# Designing a minibinder against a GNAT family acetyltransferase

How does a small protein grip a surface where hydrophobic side chains lie among threonine hydroxyls and charged groups? Covering the hydrophobic parts is favorable, but polar atoms that lose their water need new partners. That is the problem at this largely helical site on an acetyltransferase (GNAT) family protein from Paenibacillaceae.

Target sequence: MNIFHEIPSTKEYIDLRHRADLRTGTVTDAATALANSLFCVTLRDELSGLIGMGRIIGDGGCYYQIVDVIVNSDSQDHGSGGMVMRELVGYLDQHASETAEVLVISDLTGLKLYQEYGFKLVYPDFYGMVRKP

Starting binder, 73 residues: MSEEEYKELVFESLASEGEPVHTFESEEDALEFIRKVAREEPGSVKLVEFEGKLYALIIEADGSVDVLFLADR

The predicted pose of the binder on its target:
């Protein structure tokens, strides 16, 4: 298992999301999303190819967001999630200003992983909100 | 997923979006178009018709182009 600083192909990305039972948008949206990434890491297995990833989007100044953290459900100390998060946070430490806001949206299963890397719930002082058409 | 499954996904997505089709009579013109979009439009998807065949061009972030045969026309 190897980690790389690279953007996967559109086909690989869509396939990874399908294997993880995640919603995929159009092929056009996927290609656009990947090309607009500030930073991306991939986990690759010699036999299986792309098996995990994580991505940073944002304006490069005031706002950054971690998205598409797709890893095995292995939450062990040497797990895939820790490998991805270390690289993503390394990028943020190097490139994001101290005043930049860095956000992530997590379900319950990912919460501990992000907290280990310094992310904190903003509730109850602030509320995360989503808009669905 | 299989190559066939991916092709179906691409075709369904592009059909629903109503993407314009770029029709070329010569291979030279088609290749020039491909080189132009690879340079200028990473992260885009194009529909191309050439010699009665429909293709999707998926322009990757690094400027490489994945050419996917969709259908005979």

All structures and binding outcomes here come from computation, not measurement. Each round mutates the binder and compares the result with the running best, initially the starting design.

## Round 1: E19I, E60Q, A61M

Problem: Binder Glu19, in a loop, has no stable contact. Glu60, in strand 3, lies against target Ser9 and Thr10 and hydrogen-bonds to the latter, while loop residue Ala61 rests on target Ile7 and Ala35. What do E19I, E60Q and A61M do together?

Solution: Predicted binding is far weaker, and the binder can no longer be placed reliably. Lost charge at 60 or added bulk at 61 could be responsible, but the effects cannot be separated.

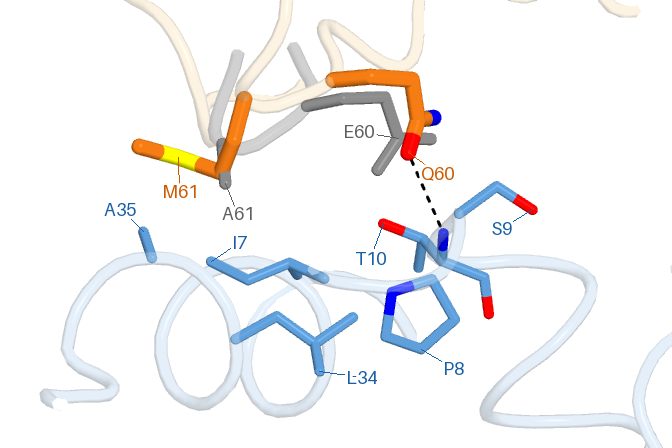
E60Q and A61M near target Ile7, Ser9, Thr10 and Ala35, with old side chains gray, new ones orange and target residues blue. Dashes in these pictures mark polar contacts in a single prediction; only those that persist from model to model count as bonds in the text.

## Round 2: S44L

Problem: Binder Ser44, in strand 2, makes no lasting contact with the target. How does S44L fare?

Solution: Computed binding goes down. Leucine only grazes target Thr32, so it probably adds hydrophobic surface without burying much.

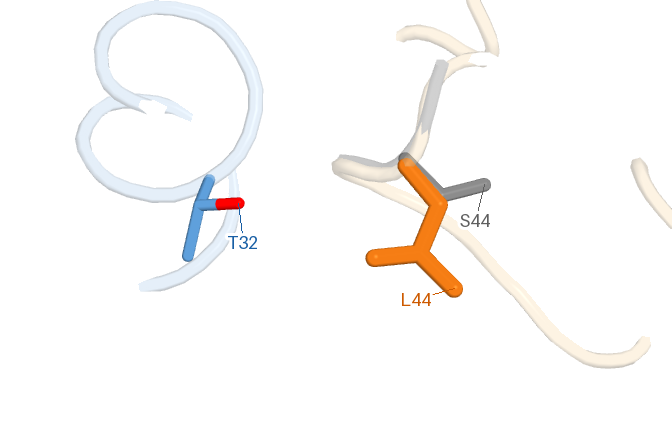
S44L beside target Thr32.

## Round 3: L9K, E17R, E19K

Problem: In binder helix 1, Leu9 brushes target Ile14 and His18, and Glu17 brushes target Thr26. The binder's Glu19 has no regular partner. What follows from L9K, E17R and E19K?

Solution: The variant is predicted to bind worse. Lys9 meets target Ile14 and Val27 and hydrogen-bonds to target Thr24, Arg17 forms a salt bridge with target Asp29, and Lys19 skims target Thr28. These added contacts do not explain the decline.

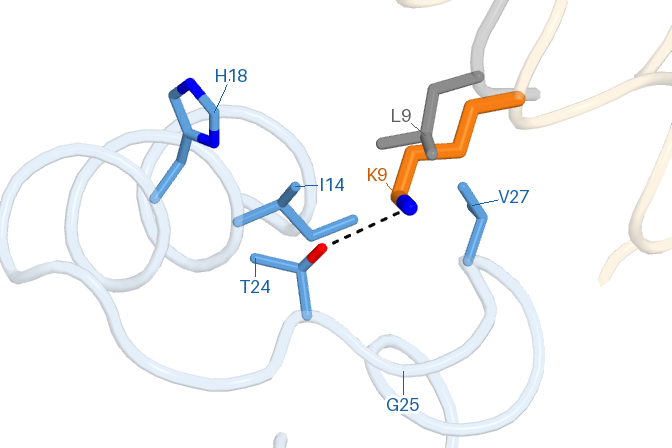
L9K among target Ile14, His18, Thr24 and Val27.

## Round 4: V45A

Problem: Binder Val45, in strand 2, sits against target Thr28. What happens when V45A shortens it?

Solution: Computed binding goes up, and V45A joins the running best. Alanine hardly reaches target Thr28, so the contacts offer no clear reason. Perhaps valine, which branches next to the backbone, fits awkwardly here.

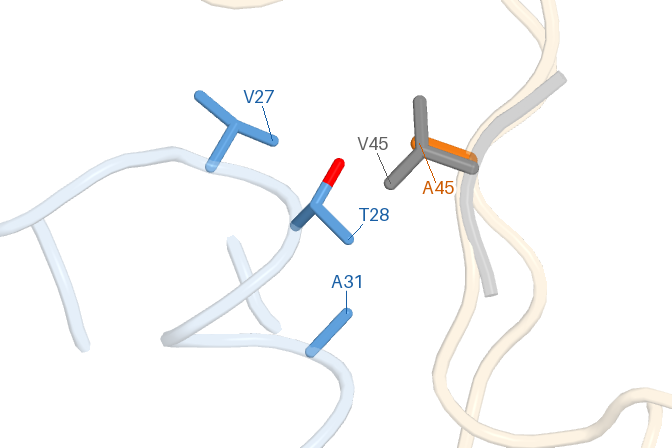
V45A with target Val27, Thr28 and Ala31.

## Round 5: M1Y, E3G, I58L

Problem: The binder's terminal Met1 touches target His18 and makes a backbone hydrogen bond to target Asp15. Glu3, in helix 1, forms a salt bridge with target Lys11, and Ile58, in strand 3, presses on target Thr10 and Val27. What is the effect of M1Y, E3G and I58L?

Solution: The combination is predicted to be deleterious. Tyr1 adds contacts with target Lys11, Ile14 and His18, Leu58 keeps isoleucine's partners, and binder Ser13 and Glu17 shift their contacts to target Thr28. Gly3 loses the salt bridge and may loosen the helix, though no single mutation can be blamed.

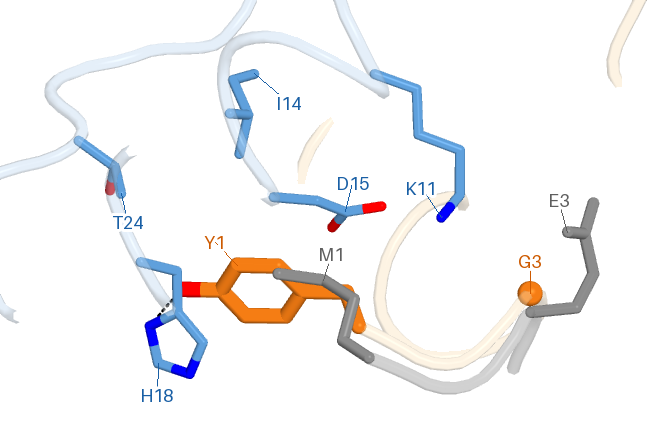
M1Y and E3G near target Lys11, Ile14, Asp15 and His18.

## Round 6: G43R

Problem: Binder Gly43, in strand 2, hydrogen-bonds through its backbone to both the backbone and the side chain of target Thr32. What does G43R do?

Solution: This design is predicted to bind far worse. Arginine lies against target Thr32 and Ala35 and hydrogen-bonds to target Asn36, and binder helix 1 gains packing, but the bond between the backbones disappears. That close approach seems to be worth more than the additions.

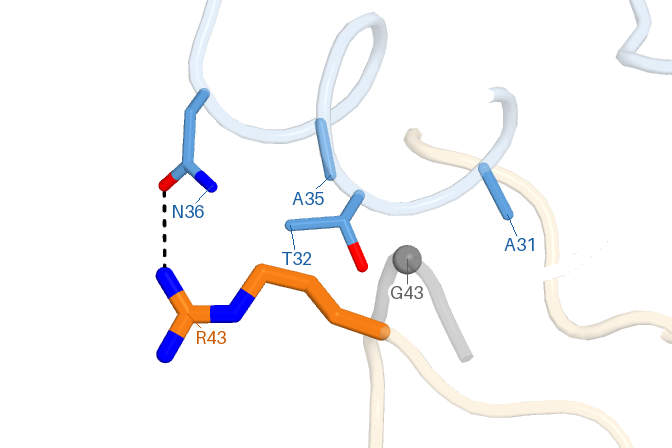
G43R with target Thr32, Ala35 and Asn36.

## Round 7: I58K

Problem: Binder Ile58 contacts target Thr10 and Val27. How does the positive charge of I58K affect the design?

Solution: Computed binding drops sharply, and no dependable arrangement of the complex emerges. A likely cause is the cost of putting a charge against the methyl groups of those target residues.

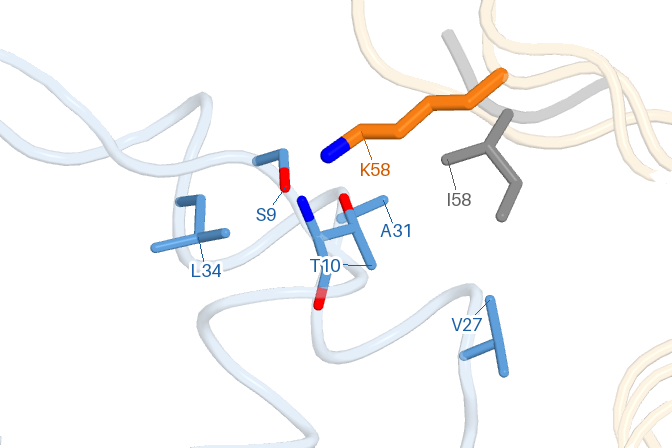
I58K laid onto the earlier design's pose, near target Thr10, Val27, Ala31 and Leu34.

## Round 8: I58E

Problem: What if I58E places a negative charge where binder Ile58 meets target Thr10 and Val27?

Solution: The variant is inferior by the score. Glutamate makes only glancing contact with target Thr10, Lys11 and Val27. Binder Tyr6 and Leu9 gain packing, while Glu17 loses its packing with target Thr26. Either charge appears to be a poor substitute for isoleucine's nonpolar surface.

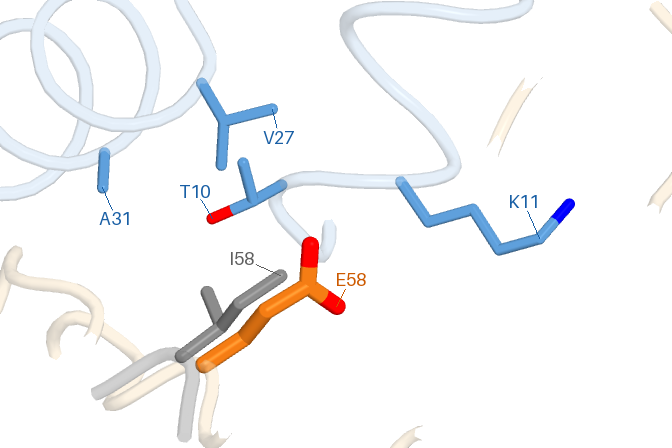
I58E near target Thr10, Lys11 and Val27.

## Round 9: E60H

Problem: Binder Glu60 rests on target Ser9 and hydrogen-bonds to the backbone and side chain of target Thr10. What comes of E60H?

Solution: Predicted binding is much weaker, and the binder's position becomes uncertain. A carboxylate can accept hydrogen bonds from a backbone amide and a hydroxyl at once, which histidine probably cannot reproduce here.

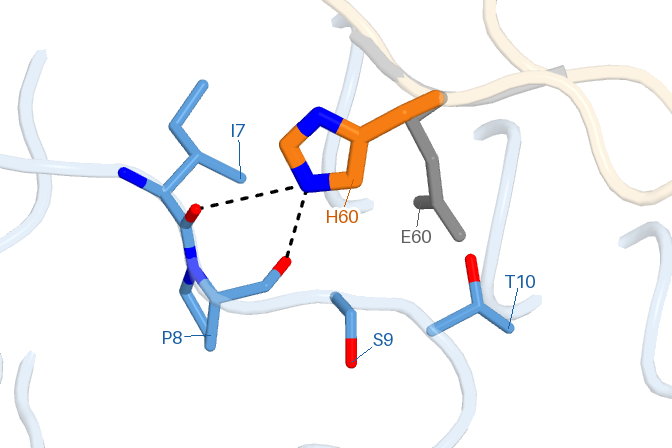
E60H beside target Ile7, Pro8, Ser9 and Thr10.

## Round 10: S44F

Problem: In the running best, binder Ser44 just reaches target Ala31. What does the aromatic ring of S44F change?

Solution: The design is predicted to bind worse. Phenylalanine finds no stable partner, and binder Glu17 loses its packing against target Thr26. As with leucine, the position seems poorly placed to bury a large hydrophobic group.

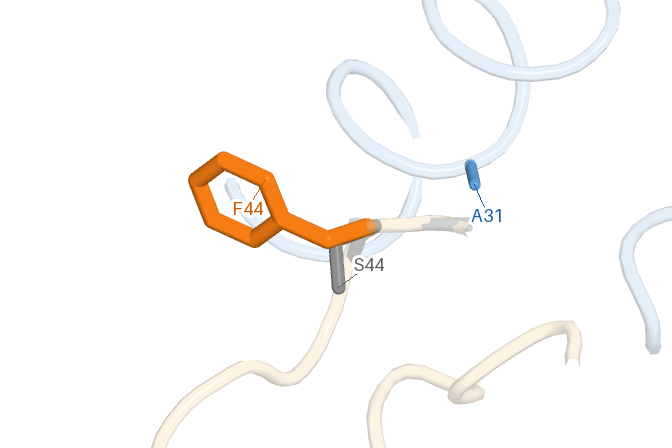
S44F near target Ala31.

## Round 11: Y6W

Problem: Binder Tyr6, in helix 1, lies along target Lys11. How does Y6W compare?

Solution: The mutation is predicted to be beneficial and is carried forward with V45A. Tryptophan keeps target Lys11 and also reaches target Ile14, although binder Glu17 loses a hydrogen bond to target Thr26. The broader ring plausibly covers more nonpolar surface, including the lysine's hydrocarbon stem.

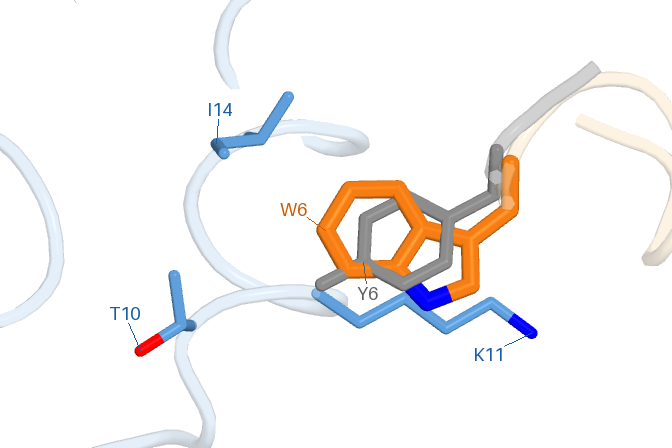
Y6W with target Thr10, Lys11 and Ile14.

## Round 12: G43A

Problem: The backbone of binder Gly43 hydrogen-bonds to target Thr32. What happens when G43A adds a methyl group?

Solution: Computed binding goes down. Alanine contacts target Ala31, but the hydrogen bonds are gone. Binder Leu9 gains target Ile14, and binder Ala61 loses target Ile7. Taken with G43R, this suggests that even a small side chain disturbs the meeting of the backbones.

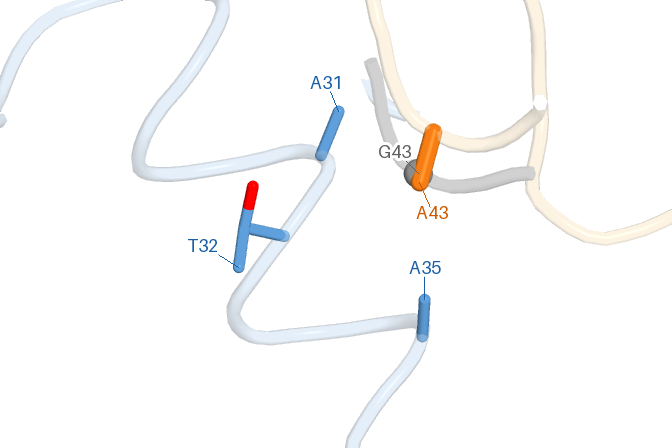
G43A beside target Ala31, Thr32 and Ala35.

## Round 13: I58L

Problem: Binder Ile58 sits against target Thr10 and Val27. What does I58L do on its own?

Solution: Predicted binding is weaker. Leucine retains only a faint contact with target Val27. Since the side chains are isomers, shape probably matters here as well as hydrophobicity.

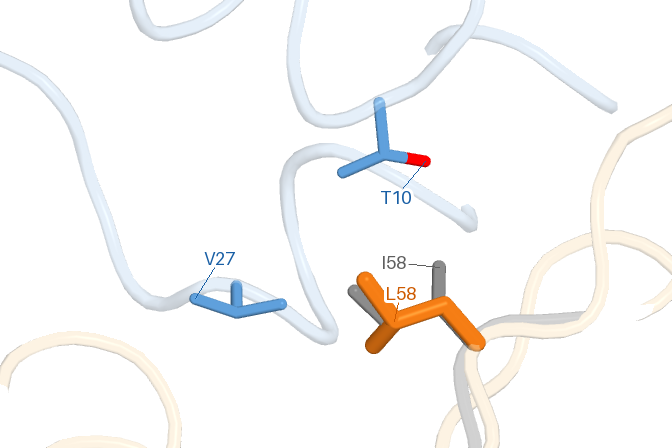
I58L with target Thr10 and Val27.

## Round 14: E19A, K36E, A45L

Problem: Neither the binder's loop residue Glu19 nor its helix 2 residue Lys36 holds a target contact, and Ala45 only skims target Thr28. Where do E19A, K36E and A45L lead?

Solution: The variant is superior by the score, and all three mutations enter the running best. Leu45 settles against target Val27 and Thr28, while Ala19 and Glu36 remain without partners. Binder Val10 gains target Val27, and binder Ser13 hydrogen-bonds to target Thr28. Meanwhile binder Glu17 and Ile58 lose their packing with target Thr26 and Val27, respectively. Leucine, which reaches farther than valine and branches farther from the backbone, is a plausible contributor, but its effect is not isolated.

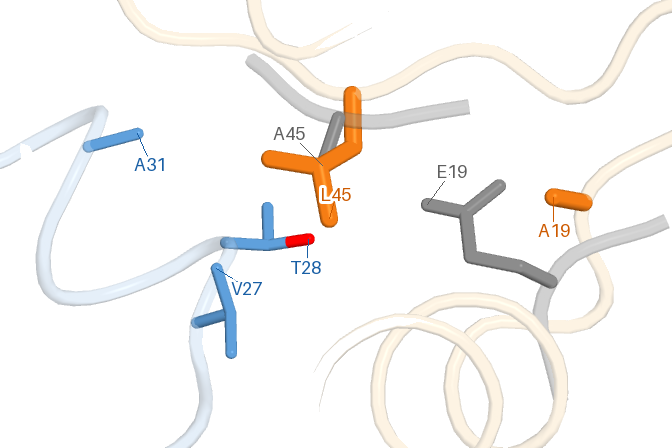
A45L and E19A with target Val27, Thr28 and Ala31.

## Round 15: M1Q, L9M, A61K

Problem: Binder Met1 now touches target Ile14 and makes a backbone hydrogen bond to target Asp15. Leu9 grazes target Val27, and Ala61 rests on target Ile7 and Ala35. How do M1Q, L9M and A61K fare?

Solution: Together they are predicted to be strongly deleterious. Met9 meets target Val27, and Lys61 keeps alanine's partners while adding a hydrogen bond to the backbone of target Ala35. Gln1, however, makes only slight contacts, and binder Glu3 loses its salt bridge with target Lys11. A loosened N-terminus may be the cause, though any of the mutations could contribute.

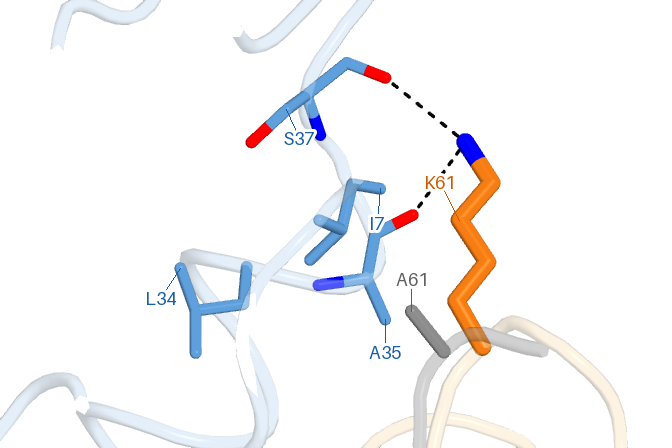
A61K near target Ile7, Leu34, Ala35 and Ser37.

## Round 16: L45F

Problem: Binder Leu45 lies against target Val27 and Thr28. What does L45F bring?

Solution: The variant is predicted to bind far worse. Phenylalanine keeps both partners and adds target Ala31, so lost contacts are not the explanation. The rigid ring may be too bulky for the space.

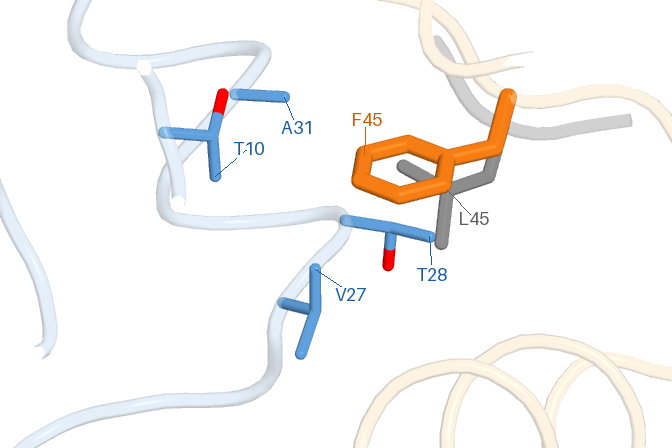
L45F among target Thr10, Val27, Thr28 and Ala31.

## The resulting design

The overall best is the design from round 14, which differs from the start by Y6W, E19A, K36E and V45L. It is predicted to bind far better than the starting design, and its interface is modelled with confidence.

Final sequence: MSEEEWKELVFESLASEGAPVHTFESEEDALEFIREVAREEPGSLKLVEFEGKLYALIIEADGSVDVLFLADR

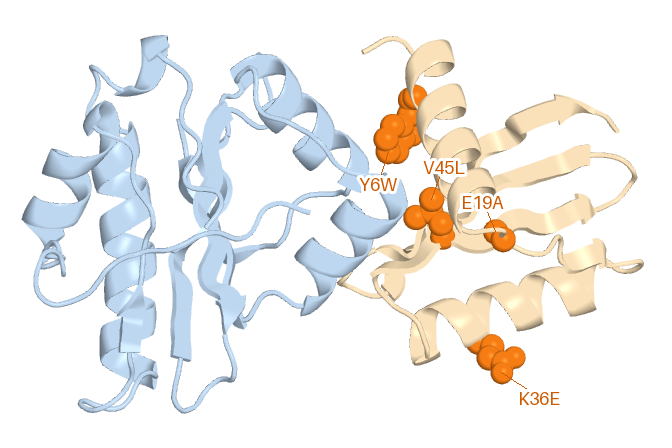
The whole final complex, with the target pale blue, the binder pale orange and side chains that differ from the start as orange spheres.

## What does this target want from a binder?

The predictions favor fitted hydrophobic packing alongside precise hydrogen bonds. Tryptophan at binder position 6 covers target Thr10, Lys11, Ile14 and Val27 in the final model. At 45, facing target Val27 and Thr28, alanine is preferred to valine, and the best design carries leucine. Isoleucine is preferred to every alternative tried at 58, although it is not among the final design's main contacts.

The favored polar anchors are glycine at 43, whose backbone meets target Thr32, and glutamate at 60, which hydrogen-bonds to target Thr10. The best design also keeps Met1 against target Ile14 and Asp15, Glu3 paired with target Lys11, and Ala61 on target Ile7 and Ala35, while binder Val10, Ser13 and Glu17 line target Val27 and Thr28. None of these supporting residues is tested alone.

The predictions argue against a side chain at 43, large hydrophobic groups at 44, phenylalanine at 45, a charge at 58 and histidine at 60. They generally favor preserving the anchors over adding contacts at their expense.